A minibinder for a bacterial cold-shock protein

The target is a cold-shock protein from Pseudomonadota, or possibly one domain of it. Its binding site spans several strands and the adjoining loops.

Target sequence: MSTGIVKWFNSTKGYGFIQPDDGSADVFLHISAVERAGMSNIGEGKKVSFDVERGRTGKTAAVNLTAL

The starting binder, 93 residues long: GEEEFVGIEYYPDGVSVAVITKDFVIDFIIRGNSVKVYIVFKDGEFVELSFNIKRAEEALIKFLRKNLEEILEKRYFDSVEEAEEYVKEMLKQ

Predicted structure:
């Protein structure tokens, strides 16, 4: 489990990025993770907790998103 | 029909041109000569590509004028790898 803030998110494009609190690299945030958390959008600066999952392409993305 | 369109977002240091289809989004993010491309799928997978292209904004406009109808008519990719190759080939990288 990691924490961070939403750097930006665009619901029309269906993605954005989280800036982790520990200063590690930004984490890709897909709209499906936002929708699974019960939201249709999420604002820049919103504090979140999340896990990091490595996808088939070798890139990492946020999963198990919770707004704090 | 399906909701398909092009979105443009200006930044102080660049521009995003997103081709949005029912099944995927291709977002071209240009800052100076740097082009970053995200291909984002409904299932949560994505591809990130990076290019360094002289006069990147001009090159993207030319690319889209030539290819936009084809991109919009492409309803889906069979794989992430197909999508990656499609964009690379069209940008001639």
């Amino acid at each position: 489990m990691s924490t961070g803030i939403v750097k930006w998110f665009n619901s029309t494009k269906g993605y954005g990025f989280i800036q982790p609190d520990d200063g590690s690299a930004d984490v890709f945030l897909h709209i499906s993770a936002v929708e699974r958390a019960g939201m249709s959008n999420i604002g820049e600066g919103k504090k979140v907790s999340f896990d990091v999952e490595r996808g088939r392409t070798g890139k990492t993305a946020a999963v198990n998103l919770t707004a704090l | 029909g399906e909701e398909e369109f092009v979105g443009i977002e200006y930044y102080p240091d660049g521009v995003s041109v997103a081709v949005i289809t029912k099944d995927f989004v291709i977002d071209f993010i240009i800052r100076g000569n740097s082009v970053k491309v995200y291909i984002v799928f409904k299932d949560g997978e994505f591809v990130e590509l990076s290019f360094n292209i002289k006069r990147a904004e001009e090159a993207l406009i030319k690319f889209l004028r030539k290819n936009l109808e084809e991109i919009l008519e492409k309803r889906y990719f069979d794989s992430v790898e197909e999508a990656e190759e499609y964009v690379k080939e069209m940008l001639k990288q």

On the target, the strands contribute N10, Y15, F17, F28, H30, K59, T60 and A61 to the site, and the loops add T12, K13, R56 and T57. All structures and binding effects here are model predictions, so experiments might show something different. Every replacement is in the binder, and each mutant is built from and compared with the parent sequence, meaning the best design so far.

In brief, what does Y to V at position 38 do to binding? It is predicted to impair it. Binder Y38 lies against target Y15 and F17, whereas valine reaches only Y15. The salt bridge from binder E48 to target K59 also disappears. A large ring probably covers this aromatic surface better than a short branched side chain can.

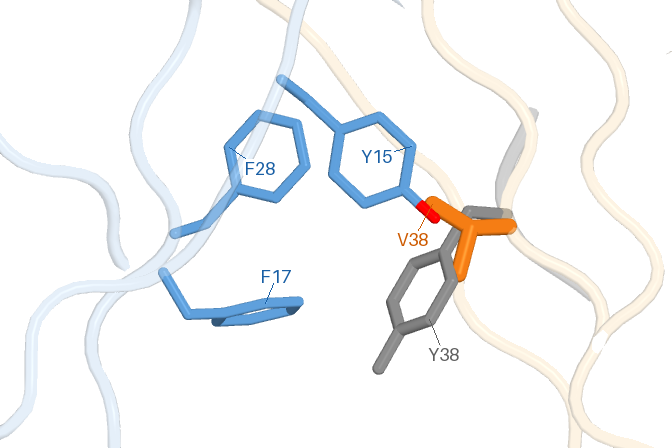
Y to V at position 38, with the old side chain in gray, the new one in orange, and target Y15, F17 and F28 in blue. Throughout, dashed lines are the polar contacts of just the one model drawn; the discussion ignores those that don't recur across predictions.

True or false: V to K at position 25, with E to M at position 45, strengthens binding? False; predicted binding gets much weaker. Lysine keeps valine's contact with target K13 and adds a hydrogen bond to the backbone of target T12. Methionine gives up glutamate's contact with target R56 and only grazes target H30. Adding positive charge and removing negative charge near basic residues could both hurt, but their effects cannot be separated here.

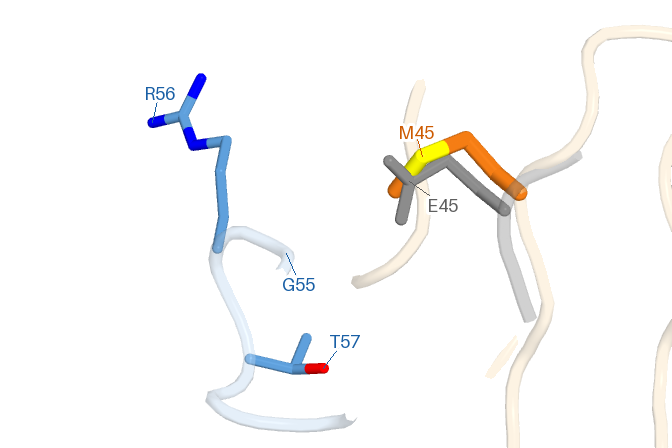
E to M at position 45, with target G55, R56 and T57.

Is the interaction likely to be reinforced by K to A at position 42 and V to A at position 80? No, it is predicted to stay about as it is. Residue 42 skims target H30 either way. Alanine at 80 loosens the contact with target T57, and binder E48 loses its salt bridge to target K59, suggesting that neither contact is essential. The parent sequence is retained.

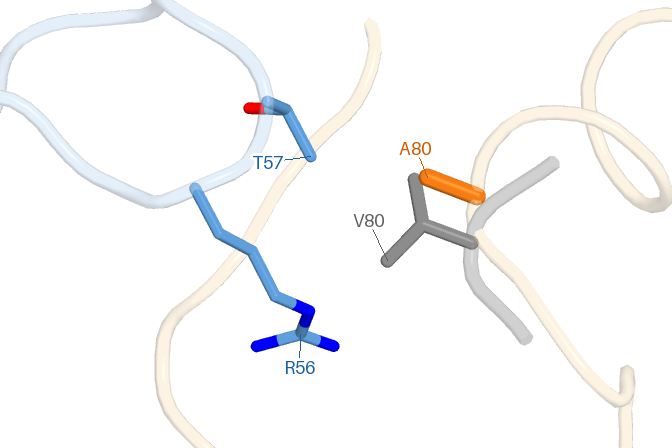
V to A at position 80, with target R56 and T57.

Is V to A at position 40 affinity-enhancing, affinity-reducing or neutral? Strongly affinity-reducing, in the model. Both side chains touch target Y15 and F28, so the contact partners alone do not explain the drop. Alanine may simply fill too little of the space beside those rings.

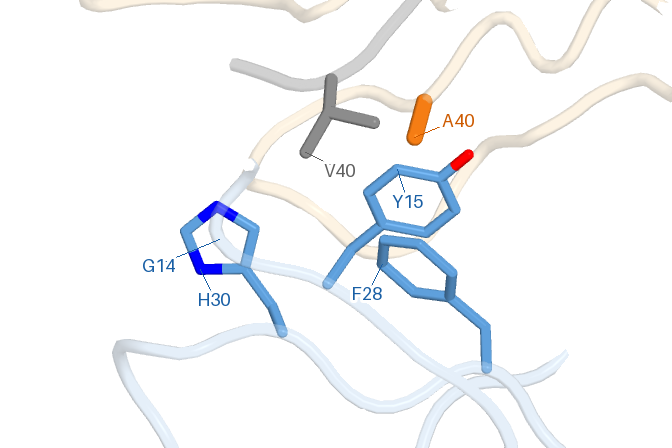
V to A at position 40, with target G14, Y15, F28 and H30.

Suppose you need a binder at least as good as the parent sequence. Does G to L at position 7, with F to W at position 46, clear that bar? Yes, it is predicted to surpass it. Glycine has no lasting contact, while leucine rests on target T12 and K13. Tryptophan keeps phenylalanine's packing against target F28 and K59 and adds a hydrogen bond to the backbone of target T60, as its ring NH allows. Binder E45 and E48 lose their respective contacts with target R56 and K59. Either replacement could supply the gain, and both pass into the new parent sequence.

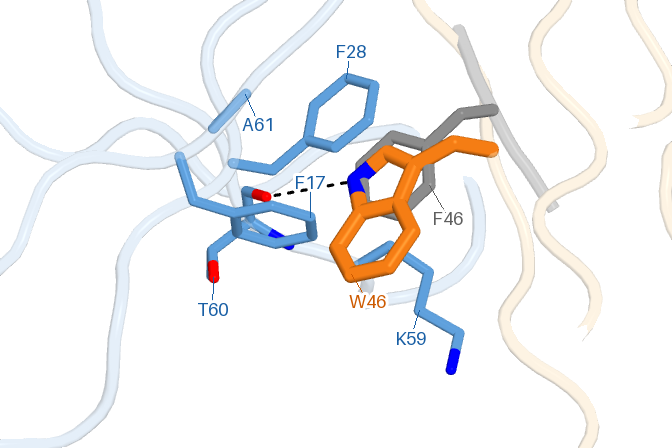
F to W at position 46, with target F17, F28, K59, T60 and A61.

What is the likely effect of V to Q at position 25 together with G to H at position 44? A predicted loss in binding. Valine only brushes target K13 in this parent, whereas glutamine hydrogen-bonds to its backbone and lies against it and target Y15. Histidine meets target A61, where glycine had faint contact with target F28 and H30. Binder W46 also gains target F17, but the hydrogen bonds from binder F41 to target H30 and from binder E45 to target R56 vanish. The larger side chains may shift how the binder sits.

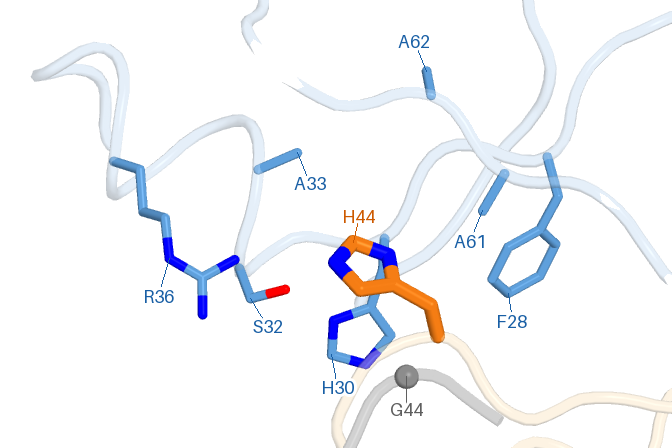
G to H at position 44, with target residues including F28, H30 and A61.

Briefly, how does binding respond to E to Y at position 9 plus E to W at position 45? The model has it weakening. Binder E9 hydrogen-bonds to target N10 and forms a salt bridge with target K13, while tyrosine finds no stable partner. At 45, tryptophan trades a hydrogen bond to the backbone of target R56 for packing on target R56 and T57. The new packing seems not to repay the lost polar contacts, though neither replacement is tested alone.

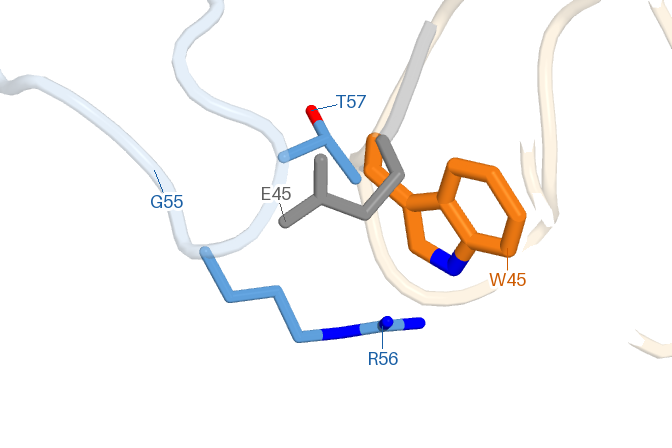
E to W at position 45, with target G55, R56 and T57.

True or false: V to F at position 40, with E to N at position 81, strengthens binding? False; computed binding is essentially unchanged. Phenylalanine keeps target Y15 and F28 and extends to target G14 and H30, while residue 81 hardly meets target T57 in either form. Elsewhere, binder I20 takes over from A18 against target K13, binder D43 and E45 gain contacts with target R56 and G55, and binder F41 loses its hydrogen bond to target H30. Gains and losses may cancel, and neither replacement is kept.

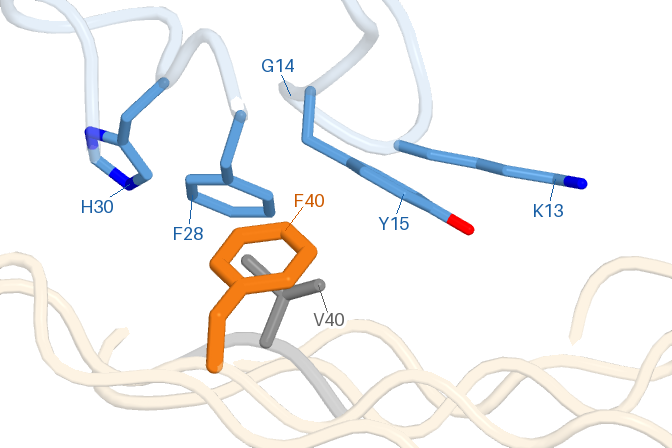
V to F at position 40, with target K13, G14, Y15, F28 and H30.

Is A to L at position 18 likely to reinforce the interaction? No, it is expected to undermine it. Alanine touches target K13, and leucine reaches target T12 as well. However, binder F5 loses target T12, and binder L7 loses both target residues. The extra bulk appears to displace neighbours that already cover this loop.

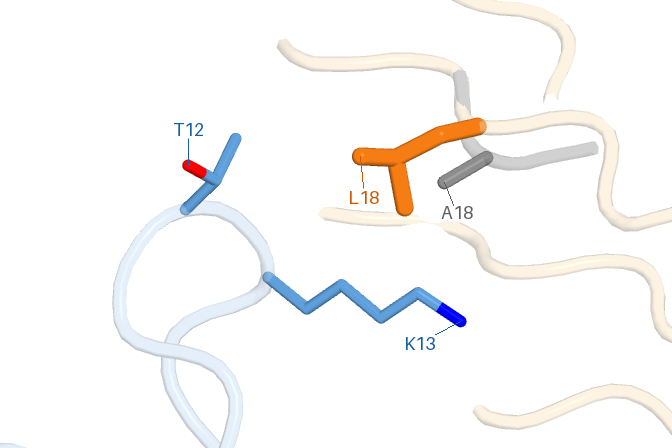
A to L at position 18, with target T12 and K13.

How would you classify D to T at position 27 combined with E to M at position 45: affinity-enhancing, affinity-reducing or neutral? The prediction is sharply affinity-reducing. Binder D27 nestles against target K13 and Y15, forming a salt bridge with the lysine and a hydrogen bond with the tyrosine. Threonine preserves only the hydrogen bond. Methionine exchanges glutamate's hydrogen bond to target R56 for packing on target R56 and T57. New contacts from binder D43 to target R56 and from binder W46 to target F17 do not compensate. Losing the charge at 27 is a plausible cause, but position 45 may contribute.

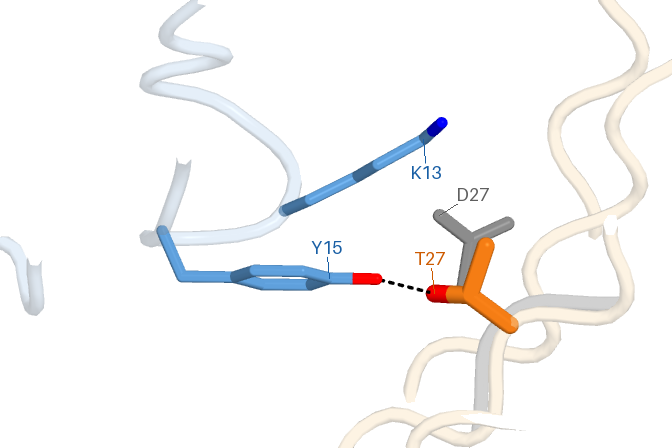
D to T at position 27, with target K13 and Y15.

Does D to W at position 27 give a binder at least as good as the parent sequence? No, it is predicted to fall far short. The mutant cannot be placed reliably on the target, so its contacts are unknown. A bulky, neutral ring presumably cannot stand in for a small acid that engages both target K13 and Y15.

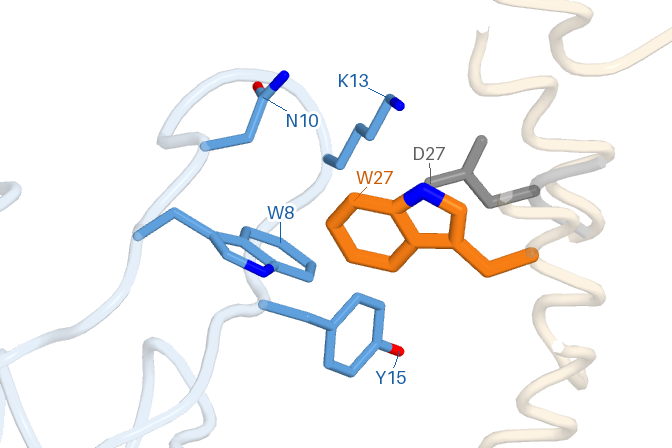
D to W at position 27, with target W8, N10, K13 and Y15.

What is the likely effect of V to L at position 40? No real change in predicted binding. Leucine stays on target Y15 and swaps target F28 for H30, while binder E45 settles against target R56. Taken with alanine and phenylalanine, this suggests that position 40 needs at least valine's hydrophobic bulk but accepts several shapes. Valine stays.

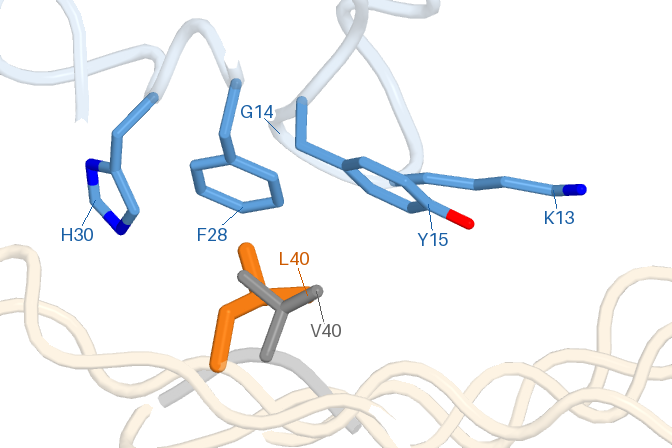
V to L at position 40, with target K13, G14, Y15, F28 and H30.

In short, what does W to V at position 46 do to binding? It impairs modelled binding. Valine still touches target F28 and K59, but the hydrogen bond to target T60 gives way to one from the binder's backbone to target T57. Binder D43 and E45 gain salt bridges to target R56 without making up the difference. Tryptophan's broad ring, its hydrogen bond or both probably matter.

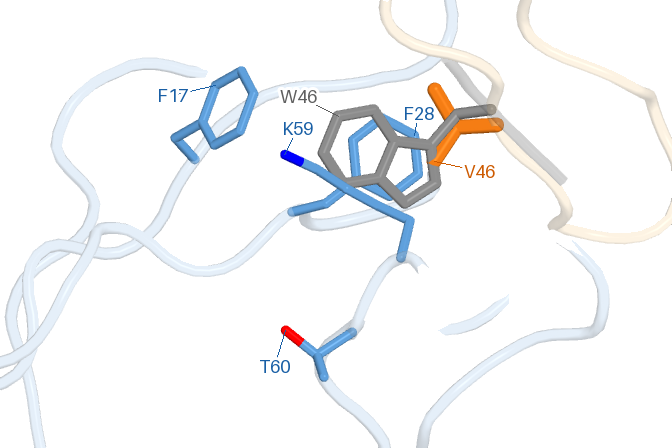
W to V at position 46, with target F17, F28, K59 and T60.

True or false: S to Y at position 16 strengthens binding? False; binding is predicted to be much the same. Serine hydrogen-bonds to target K13, which tyrosine merely grazes. Binder L7 leaves target T12 and K13, and binder E9 loses its hydrogen bond to target N10. New contacts from binder D43 and E45 around target G55 and R56 may offset these losses. The parent sequence keeps serine.

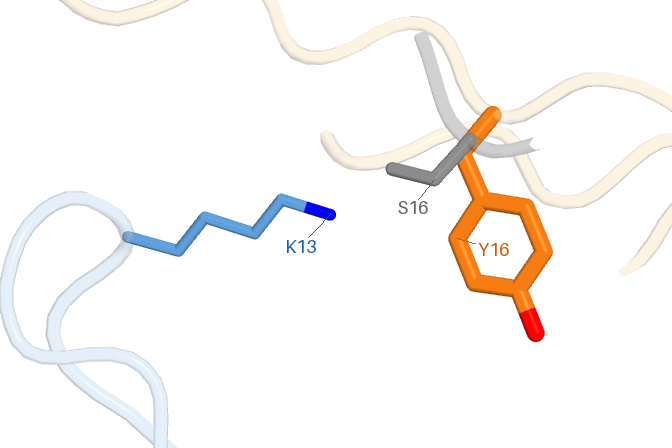
S to Y at position 16, with target K13.

Is the interaction likely to be reinforced by V to A at position 47? Yes, it is reinforced in the model, and this mutant becomes the parent sequence. Both residues make only glancing contact with target K59, so the contacts do not explain the gain. One possibility is that a smaller side chain lets the strand carrying binder W46 settle more comfortably.

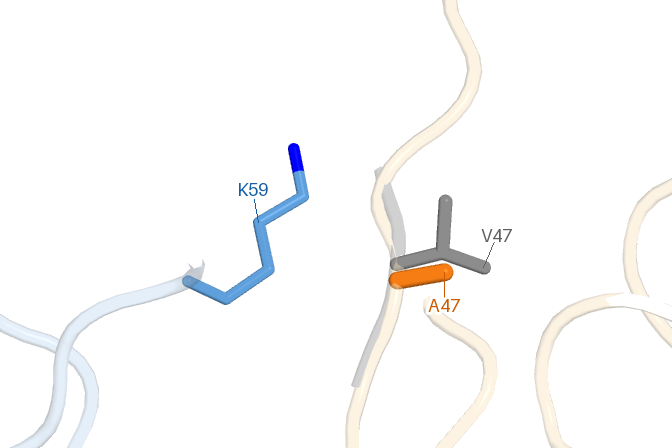
V to A at position 47, with target K59.

Should E to D at position 45 be classed as affinity-enhancing, affinity-reducing or neutral? It is computed to be affinity-reducing. Glutamate scarcely reaches target R56 and T57 in this parent, while aspartate forms a salt bridge with R56. That contact does not account for the loss. Aspartate is generally less suited to strands than glutamate, which may matter here.

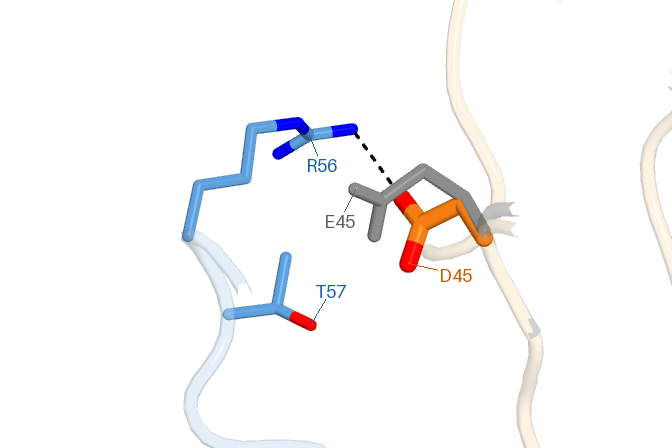
E to D at position 45, with target R56 and T57.

If the parent sequence sets the bar, does W to I at position 46, with A to Q at position 47, clear it? No, its predicted binding falls far below. Isoleucine keeps target F28 but loses target K59 and T60, instead touching target H30 and making a backbone hydrogen bond to target T57. Glutamine lies against target T57, where alanine skimmed target K59. Binder Y38 replaces V40 on target F28, and binder E45 gains target G55 and T57. This looks like an unfavorable shift of the strand, to which either replacement could contribute.

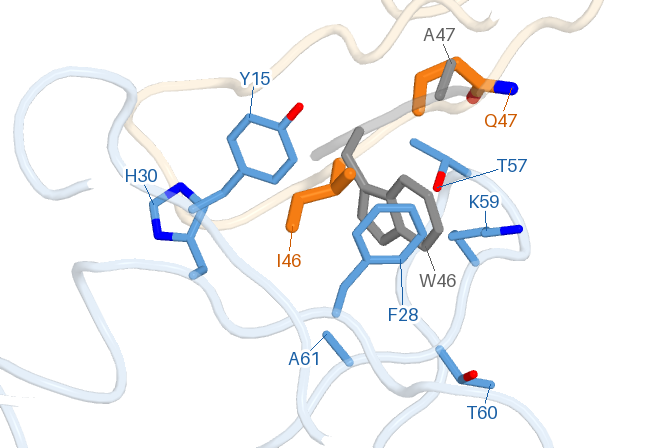
W to I at position 46 and A to Q at position 47, with target residues including F28, H30, T57, K59 and T60.

What is likely to follow from D to G at position 27 with E to H at position 45? A large loss in predicted binding. No dependable bound arrangement emerges, so new contacts cannot be described. Glycine removes the side chain that engages target K13 and Y15, while histidine replaces a glutamate only lightly touching target R56 and T57. Position 27 is the likelier cause, although single replacements show that both positions are sensitive.

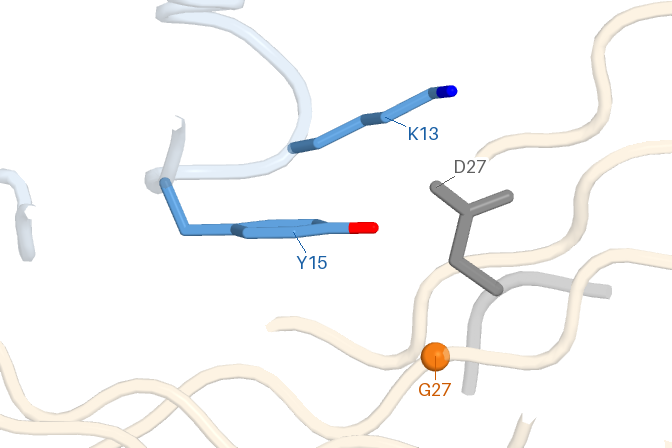
D to G at position 27, laid onto the parent's pose, with target K13 and Y15.

The best design overall carries G to L at position 7, F to W at position 46 and V to A at position 47. It is predicted to bind far better than the starting binder, and its interface is modelled with confidence.

Final sequence: GEEEFVLIEYYPDGVSVAVITKDFVIDFIIRGNSVKVYIVFKDGEWAELSFNIKRAEEALIKFLRKNLEEILEKRYFDSVEEAEEYVKEMLKQ

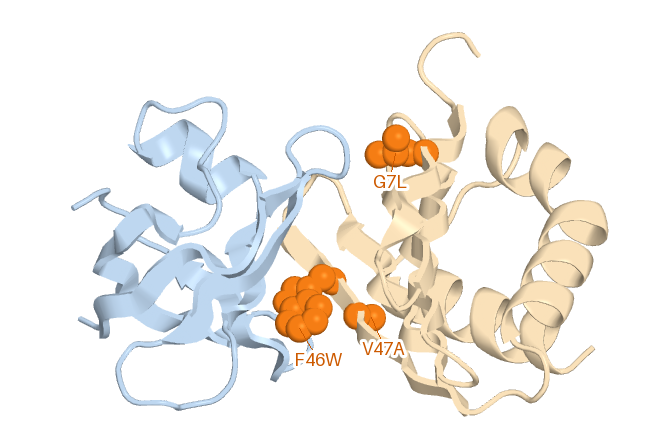
The whole final complex, with the target in pale blue, the binder in pale orange and the side chains that differ from the start as orange spheres.

Around target T12 and K13, the predictions favor acidic groups bordered by nonpolar side chains. Binder D27 appears central, pairing with target K13 and hydrogen-bonding to target Y15, and every mutant lacking it fares far worse. Binder E9 also pairs with that lysine, while binder F5, L7, A18 and V25 cover the loop, with alanine preferred over leucine at 18.

Over target Y15, F17 and F28, the predictions favor an aromatic ring at binder position 38, a hydrophobic residue no smaller than valine at 40, and tryptophan at 46, followed by a small alanine at 47. Glutamate is preferred to aspartate at 45, while positions 16, 42, 80 and 81 tolerate the replacements tried. The predictions argue against removing the acid at 27, shrinking 38, 40 or 46, crowding the loop at 18, or assuming that an extra salt bridge to target R56 will improve binding.